The target is a putative pre-16S rRNA nuclease from a Planctomycetota bacterium.

Target sequence: MVIGRTLAIDYGLKRTGLASCDPMGITAQPLPAIVSSSLSDTVVAVLAHVKERQIVRLLIGMPYMPDGREGEQAQNVHLFIDACRKALPDGFDIQHQDERHTTKEAHMLLKETGLKGKKKKAVLDSTAAVIILREFLATNC

Starting minibinder: QKYKGVDVSNMSKKELKKTFMAVLKYAKRLYPKPKAIHFLENKVKPKFMRVLKNESVSKTRLFVRDFIDTIEDPKEFGDDMKGYHQ

The predicted pose of the binder on its target:
Amino acid sequence: MVIGRTLAIDYGLKRTGLASCDPMGITAQPLPAIVSSSLSDTVVAVLAHVKERQIVRLLIGMPYMPDGREGEQAQNVHLFIDACRKALPDGFDIQHQDERHTTKEAHMLLKETGLKGKKKKAVLDSTAAVIILREFLATNC
Amino acid sequence: QKYKGVDVSNMSKKELKKTFMAVLKYAKRLYPKPKAIHFLENKVKPKFMRVLKNESVSKTRLFVRDFIDTIEDPKEFGDDMKGYHQ
């Protein structure tokens, strides 16, 4: 059963989506995306959230190709995971989750809402992270 | 304020249930909007009962500590439950 605050991360080379839950592990909310091309700067920003929000678990989306293979982006996620693990205490709970369904669901929701321009971009930046976290909380309720 | 100083580290599950129910009653007074009441009664309370039944006393203490901290610190409550304040 999920207890304590989880930070869900949709890592990207230029934009990283974020979501967090309440400490009781019940609801997921979006956080502002990290806009950075620097892996180290992105890790620092994640660690700031870990400290500020008393995060006890990272949940990192794994962007498998449609056929389930790991492409270049999945390799970048593994580098991000390794960097987080080095910067966090030994044994810190870091998990990853297949986000193929999550990404599709996010796009379907945006298509159905009819969001336009700037608002669509803002919603997309952390929408995948929220959906990743909601699935995790529902599976582990 | 009222429950922030409560030490749960040595409480039994019976004591934790009593404490949770008291804090829940207090939280409803602090956050009386219908959405907050719904969240507390239909999301938080059922999850606490599942934790109480199915998890260790240590995890149950953590849940109650986290609940107290969320409602007693307006910053923590606001960040975690923004949609339920409206």
């Amino acid at each position: 059963m999920v207890i304590g605050r989880t930070l869900a991360i949709d890592y990207g080379l230029k934009r990283t989506g974020l979501a967090s839950c309440d400490p009781m592990g019940i609801t997921a909310q979006p956080l502002p995306a990290i806009v950075s091309s620097s892996l180290s700067d992105t890790v620092v920003a994640v660690l700031a959230h870990v400290k500020e929000r008393q995060i006890v678990r990272l949940l990192i989306g794994m962007p498998y190709m449609p056929d389930g293979r790991e492409g270049e982006q999945a390799q970048n996620v593994h580098l991000f995971i390794d960097a987080c693990r080095k910067a966090l205490p030994d044994g810190f709970d870091i998990q990853h989750q297949d986000e193929r369904h999550t990404t599709k669901e996010a796009h379907m929701l945006l298509k159905e809402t009819g969001l336009k321009g700037k608002k669509k971009k803002a919603v997309l930046d952390s929408t995948a992270a929220v959906i990743i976290l909601r699935e995790f909380l529902a599976t582990n309720c | 304020q009222k429950y922030k100083g409560v030490d749960v580290s040595n409480m039994s599950k019976k004591e934790l249930k009593k404490t949770f129910m008291a804090v829940l009653k207090y939280a409803k007074r602090l956050y009386p909007k219908p959405k907050a009441i719904h969240f507390l009664e239909n999301k938080v309370k059922p999850k606490f009962m599942r934790v109480l039944k199915n998890e260790s006393v240590s995890k149950t203490r953590l849940f109650v500590r986290d609940f107290i901290d969320t409602i007693e610190d307006p910053k923590e409550f606001g960040d975690d439950m923004k949609g339920y304040h409206q």

All structures and binding changes here are computed, with each mutant judged by how a structure predictor scores its interface rather than by experiment.

## Mutant 1: D66F+F67D

The starting design is our first template. In its third helix, Asp66 rests against the target's Pro23 and Phe67 against the target's Met24. Swapping the two gives a mutant that is far inferior by the score.

The model can no longer place the binder with confidence. Putting a charge against a greasy methionine is a plausible cause, though the new ring at position 66 may also fit badly.

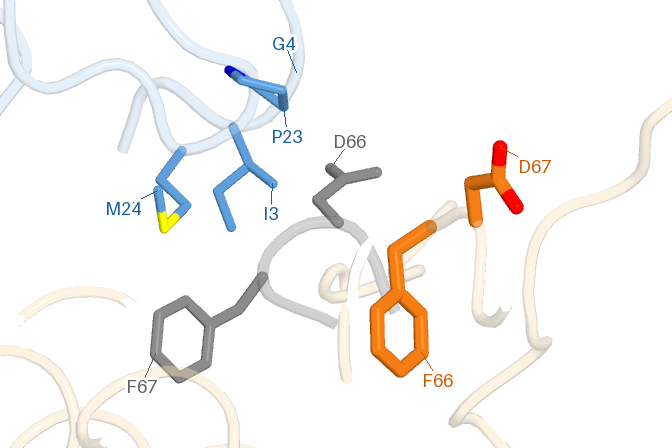
D66F+F67D overlaid on the template's pose near target Pro23 and Met24, with old side chains in gray, new ones in orange and target residues in blue. Each close-up shows one of several predicted models, with close polar atoms joined by dashes; a bond that most other predictions lack is treated as absent in the text.

## Mutant 2: R50Y+D66S

Arg50, in the binder's second helix, lies against target Met1, while Asp66 touches target Pro23. With tyrosine and serine in their places, the design is inferior by the score.

Ser66 still reaches Pro23, but Tyr50 finds no lasting contact. A rigid ring may follow the target's N-terminus less well than a flexible arginine, although the serine could share the blame.

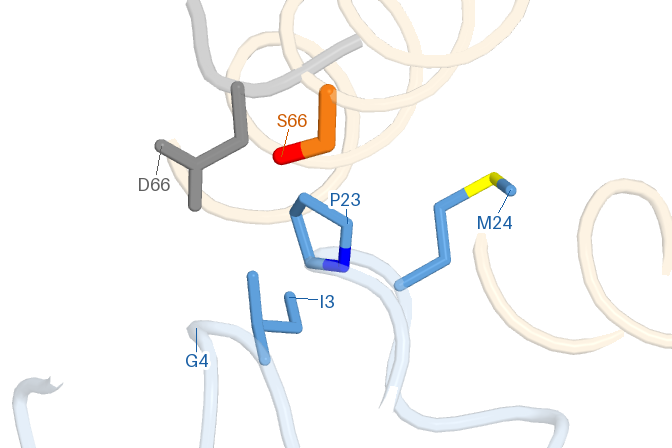
D66S beside target Ile3, Gly4, Pro23 and Met24.

## Mutant 3: K47Y+E55L

Binder Lys47, in helix 2, hydrogen bonds to the backbone of target Val2, Met24 and Gly25 and leans on Ile26. Glu55, in the binder's next loop, touches target Met1. By the score, replacing both is far inferior.

No reliable bound arrangement emerges. Lysine's ammonium group can donate hydrogen bonds to several carbonyls at once, which tyrosine cannot, so that is a likely loss. The effect of E55L is not separated out.

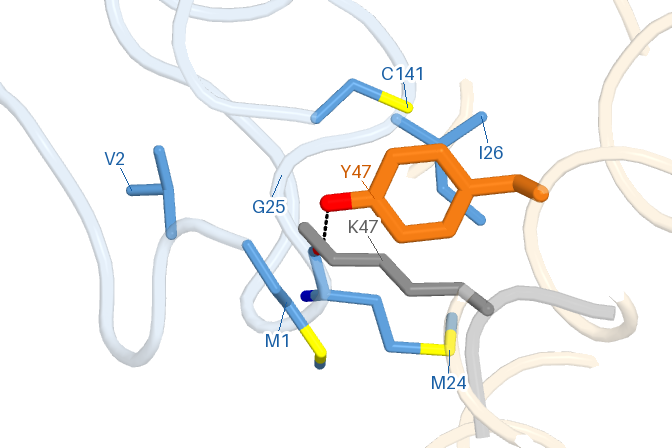
K47Y among target Val2, Met24, Gly25 and Ile26.

## Mutant 4: K59L

Lys59 in binder helix 3 sits against target Ile3. Changing it to leucine makes the mutant inferior by the score.

Leucine keeps the Ile3 contact, but binder Arg50 comes away from target Met1. Matching a hydrophobic partner is apparently not enough here, and lysine's reach or charge may matter.

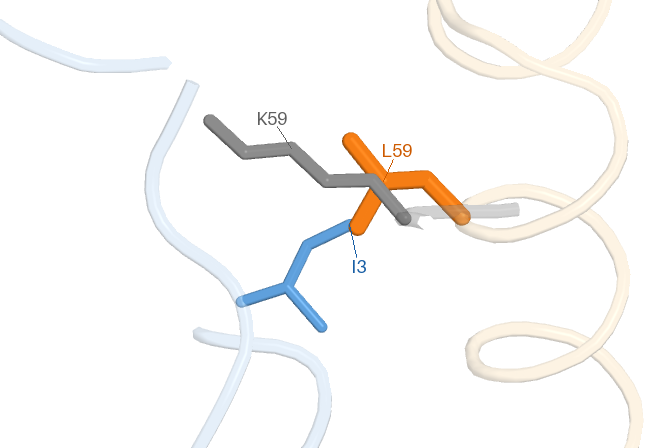
K59L next to target Ile3.

## Mutant 5: N10K+D73N

Asn10 and Asp73 lie in binder loops, and neither makes consistent contact with the target. The double mutant is superior by the score and becomes the template.

The new residues do not engage the target either, so contacts don't explain the gain. Both mutations make the binder more positive, which could act through overall charge or loop conformation.

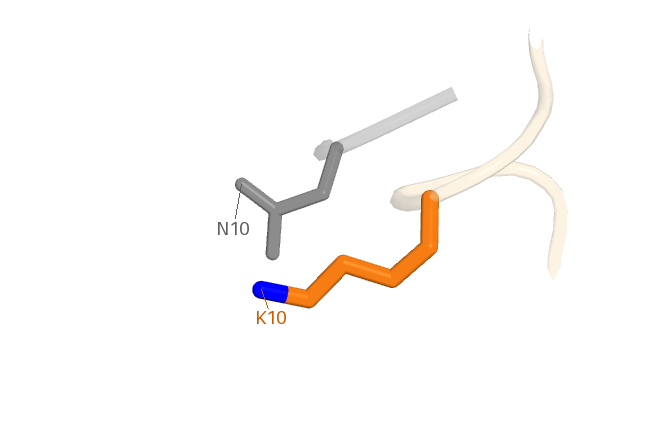
N10K, with no target residue close enough to show.

## Mutant 6: K47W

This time binder Lys47 alone changes, to tryptophan. In the template it bonds to the backbone of target Val2, Met24 and Gly25 and touches Met1 and Ile26. The result is far inferior by the score.

The binder's placement becomes uncertain. A bulky indole with a single donor probably cannot stand in for an amine that ties two stretches of target backbone together.

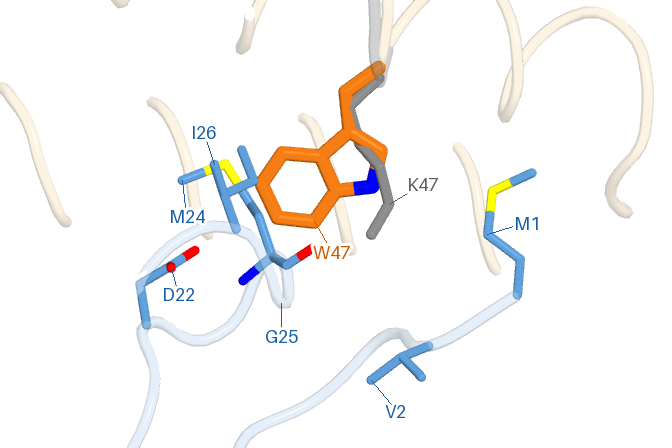
K47W overlaid on the template's pose, with target Met1, Val2, Met24, Gly25 and Ile26.

## Mutant 7: K59Y+N73D

Binder Lys59, which contacts target Ile3, becomes tyrosine, and Asn73, which has no regular partner on the target, returns to aspartate. This pair proves far inferior by the score.

The prediction offers no trustworthy pose to inspect. The ring may be awkward beside Ile3, and the reversion may give up some of the earlier gain.

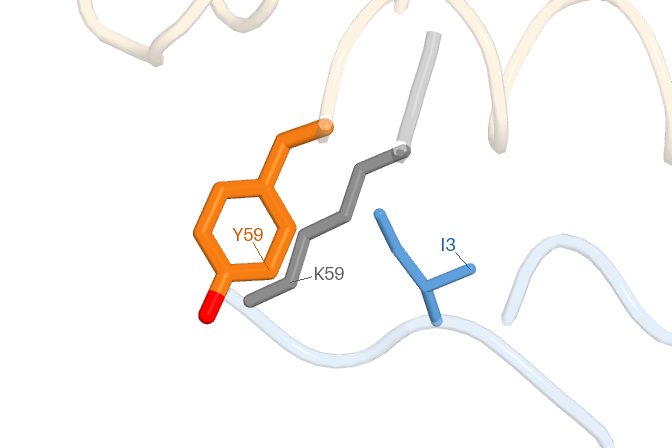
K59Y alongside target Ile3.

## Mutant 8: E55Y+F67Y

Two tyrosines enter the binder, one for Glu55, which grazes target Met1 and Ile3, and one for Phe67, which rests on target Met24. The score rates the mutant far inferior.

Tyr55 meets Met1 and Tyr67 stays on Met24. However, binder Lys47 loses its bond to target Val2, and both it and Arg50 lose touch with Met1. The added bulk may be displacing the target's N-terminus, though either tyrosine could be responsible.

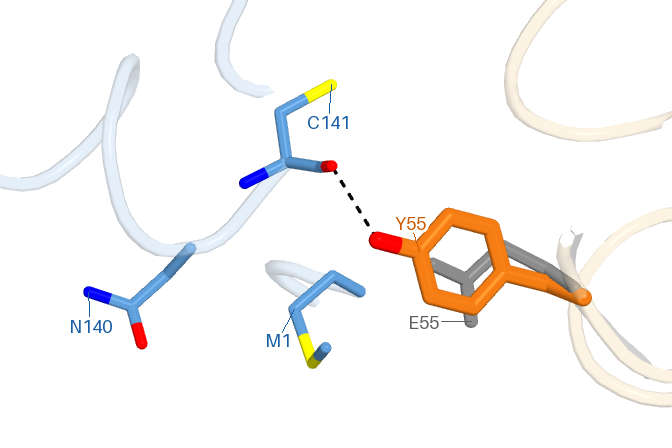
E55Y near target Met1, Asn140 and Cys141, with the old binder overlaid on the new pose.

## Mutant 9: D66N

Binder Asp66, lying against target Pro23, becomes asparagine, a neutral residue of almost the same shape. This mutant is far superior by the score and takes over as the template.

Asn66 keeps the packing and adds a hydrogen bond to Pro23's backbone. That probably explains the gain, since an amide can donate to a carbonyl oxygen and a carboxylate cannot. Elsewhere, binder Lys43 picks up target Ile26, and binder Asn54 and Glu55 engage target Met1, the latter by bonding to its backbone. Binder Phe39 and Lys47 let go of target Thr27 and Met1, respectively.

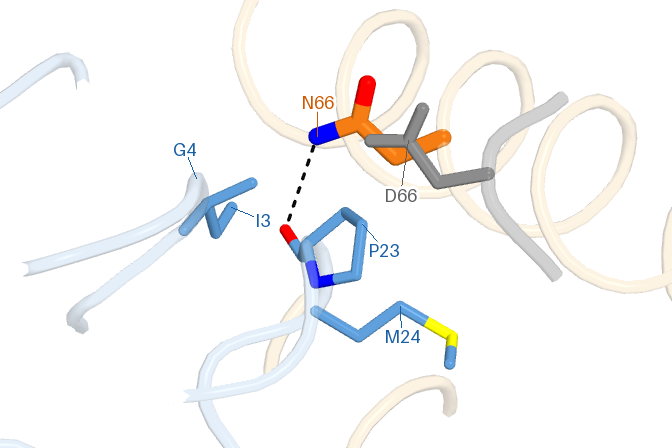
D66N with target Ile3, Gly4, Pro23 and Met24.

## Mutant 10: E55W+D80Q

Binder Glu55 now bonds to the backbone of target Met1, and Asp80, in binder helix 4, touches target Gln29. Substituting tryptophan and glutamine leaves the design far inferior by the score.

Gln80 makes new hydrogen bonds, to target Asp22 and, through backbone, to Thr27 and Gln29. But Trp55 only leans on Met1, without the bond, and binder Arg50 and Asn54 lose Met1 altogether. The damage at the target's N-terminus seems to outweigh anything gained in helix 4.

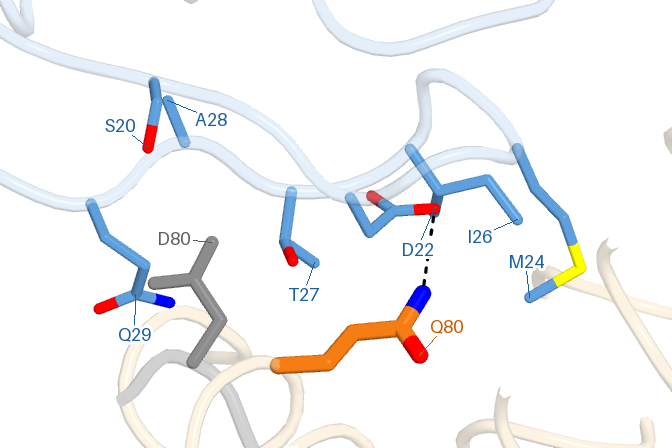
D80Q near target Asp22, Thr27, Ala28 and Gln29.

## Mutant 11: K47E+F77W

Glutamate replaces binder Lys47, the donor to target Val2, Met24 and Gly25. Tryptophan replaces Phe77, which brushes target Arg5 from helix 4. By the score, the mutant is far inferior.

The model finds no convincing way to dock it. A negative charge facing backbone carbonyls is the likelier culprit, in line with the other Lys47 replacements, though Trp77 may contribute.

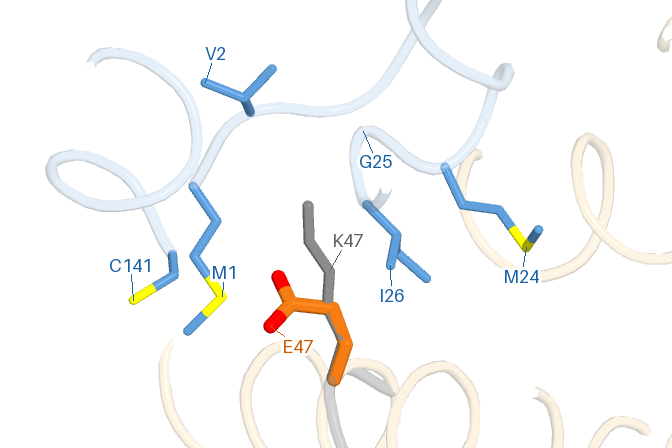
K47E overlaid on the template's pose, among target Val2, Met24, Gly25 and Ile26.

## Mutant 12: N66L+F77Q

Binder Asn66, bonded to the backbone of target Pro23, becomes leucine, while Phe77, at the edge of target Arg5, becomes glutamine. The combination comes out far inferior by the score.

Gln77 hydrogen bonds to Arg5 and reaches Pro23. Leu66 also touches Pro23 but cannot bond to it, which suggests that filling the space at position 66 is no substitute for a donor.

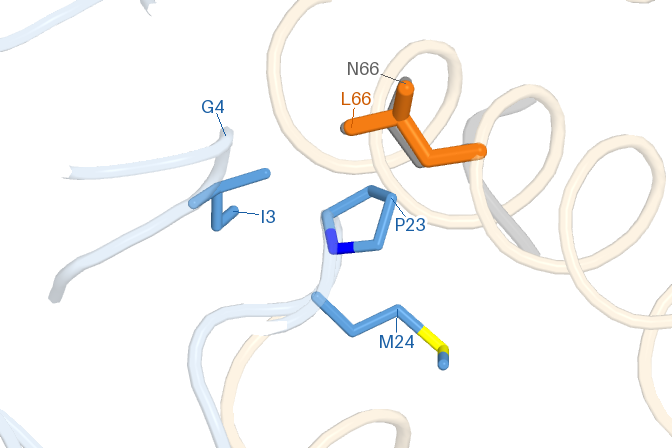
N66L beside target Pro23 and Met24.

## Mutant 13: N66D+N73D

Two binder asparagines revert to aspartate: Asn66, with its bond to target Pro23, and Asn73, with no stable target contact. This mutant is far inferior to the template by the score.

Asp66 stays against Pro23 without the hydrogen bond, and binder Asn54 and Phe63 lose target Met1 and Ile3, respectively. This supports the value of the amide at 66, although the charge at 73 may add to the cost.

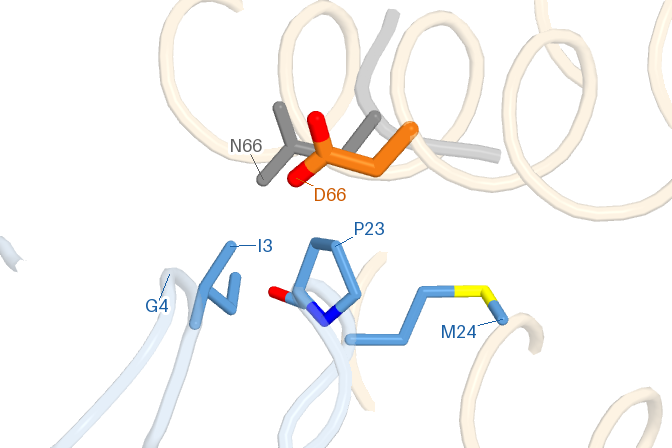
N66D near target Ile3, Gly4, Pro23 and Met24.

## Mutant 14: K59L

K59L returns on the current template, where binder Lys59 only skims target Met1 and Ile3. It is inferior by the score.

Leu59 settles on Ile3 and binder Lys47 regains Met1, but binder Asn54 loses its Met1 contact and Glu55 its hydrogen bond. As before, leucine here comes with a rearrangement around Met1, which may cost more than the packing returns.

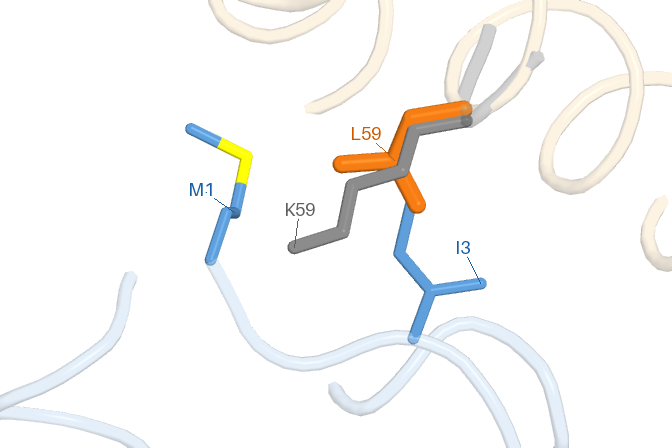
K59L with target Met1 and Ile3.

## Mutant 15: R29K+D79E

Both mutations preserve charge. Arg29, in binder helix 1, has no persistent target contact, and Asp79, in helix 4, only just reaches target Gln29. The mutant is superior by the score, and both mutations carry forward into the template.

Lys29 remains out of contact and Glu79 still only grazes Gln29, so their contacts leave the improvement unexplained.

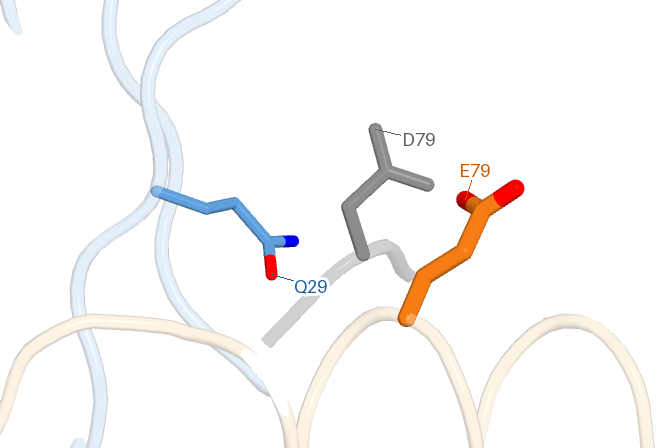
D79E next to target Gln29.

## Mutant 16: H85K

His85, in the binder's C-terminal tail, lies against target Thr27. A lysine here is inferior by the score.

Lys85 holds no steady contact, and binder Asp80 loses both the salt bridge to target Arg5 and the contact with target Asp22 that it has in the template. The histidine ring may help seat the tail and the helix before it.

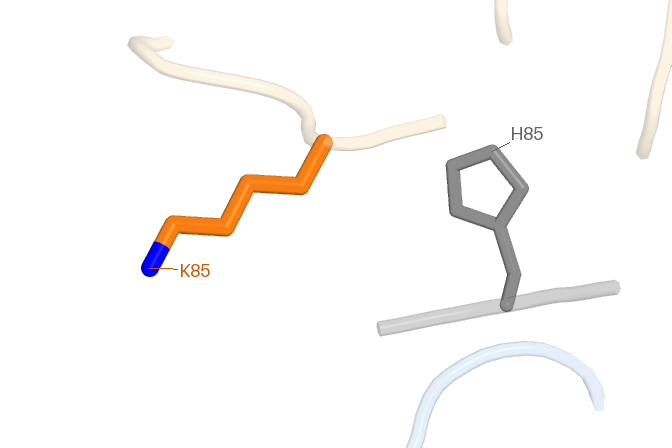
H85K with the old binder overlaid on the new pose and no target residue near enough to draw.

## Mutant 17: K59H+E79L

Binder Lys59 lightly touches target Met1 and Ile3, as binder Glu79 does target Gln29. Changing them to histidine and leucine yields a design that is far inferior by the score.

His59 and Leu79 remain marginal to Ile3 and Gln29. Binder Val44 gains target Met24, but Asp80's salt bridge to target Arg5 disappears. That loss may contribute, though it cannot be assigned to either mutation.

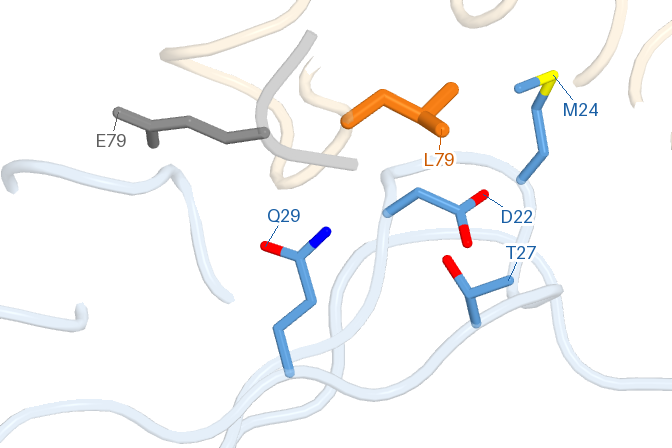
E79L near target Asp22, Met24, Thr27 and Gln29.

## What the target wants

The best design is mutant 15, which carries N10K+R29K+D66N+D73N+D79E. It is far superior to the start by the score, and its interface is predicted with confidence.

Final sequence: QKYKGVDVSKMSKKELKKTFMAVLKYAKKLYPKPKAIHFLENKVKPKFMRVLKNESVSKTRLFVRNFIDTIENPKEFGEDMKGYHQ

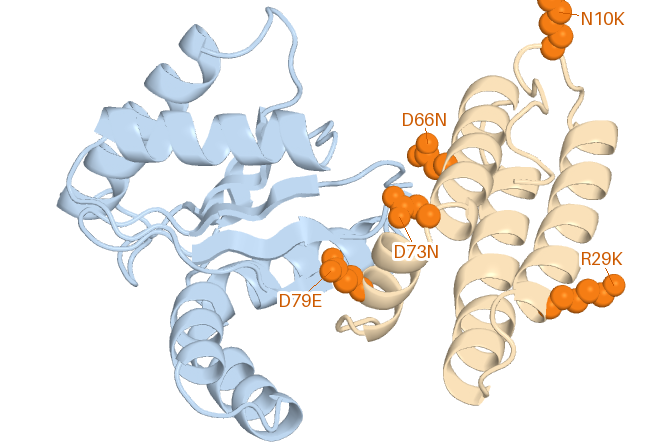
The final complex, with the target in pale blue, the binder in pale orange and side chains that differ from the start as orange spheres.

The predictions chiefly favor hydrogen bond donors aimed at the backbone of the target's loops. Binder position 47 calls for lysine, which links target Val2, Met24 and Gly25. Position 66 does best with asparagine, bonded to target Pro23, and this is the only improvement traced to a single mutation.

Around these bonds, the modelled interface is largely hydrophobic. Binder Phe39, Lys43 and Val44 cover target Ile26; binder Val51, Leu62 and Phe63 surround target Ile3; and binder Phe63, Phe67 and Thr70 meet target Met24. Of these, only Phe67 is ever mutated, and never alone, so the case for nonpolar surface here rests mainly on the structure.

At the edges, the predictions favor polar side chains. Binder Arg50, Asn54 and Glu55 hold target Met1, with Lys59 nearby. Binder Glu76 and Asp80 pair with target Arg5. In the binder's tail, His85 rests on target Thr27, while Tyr84 lies against target Thr113, Val130 and Arg134.

The predictions argue against rings or an acid at 47, aspartate or hydrophobic residues at 66, and replacing Lys59 or His85. Large hydrophobic residues at 55 also fare poorly, though they appear only in double mutants. A new contact is not expected to improve binding if it comes at the price of an existing hydrogen bond to the target's backbone.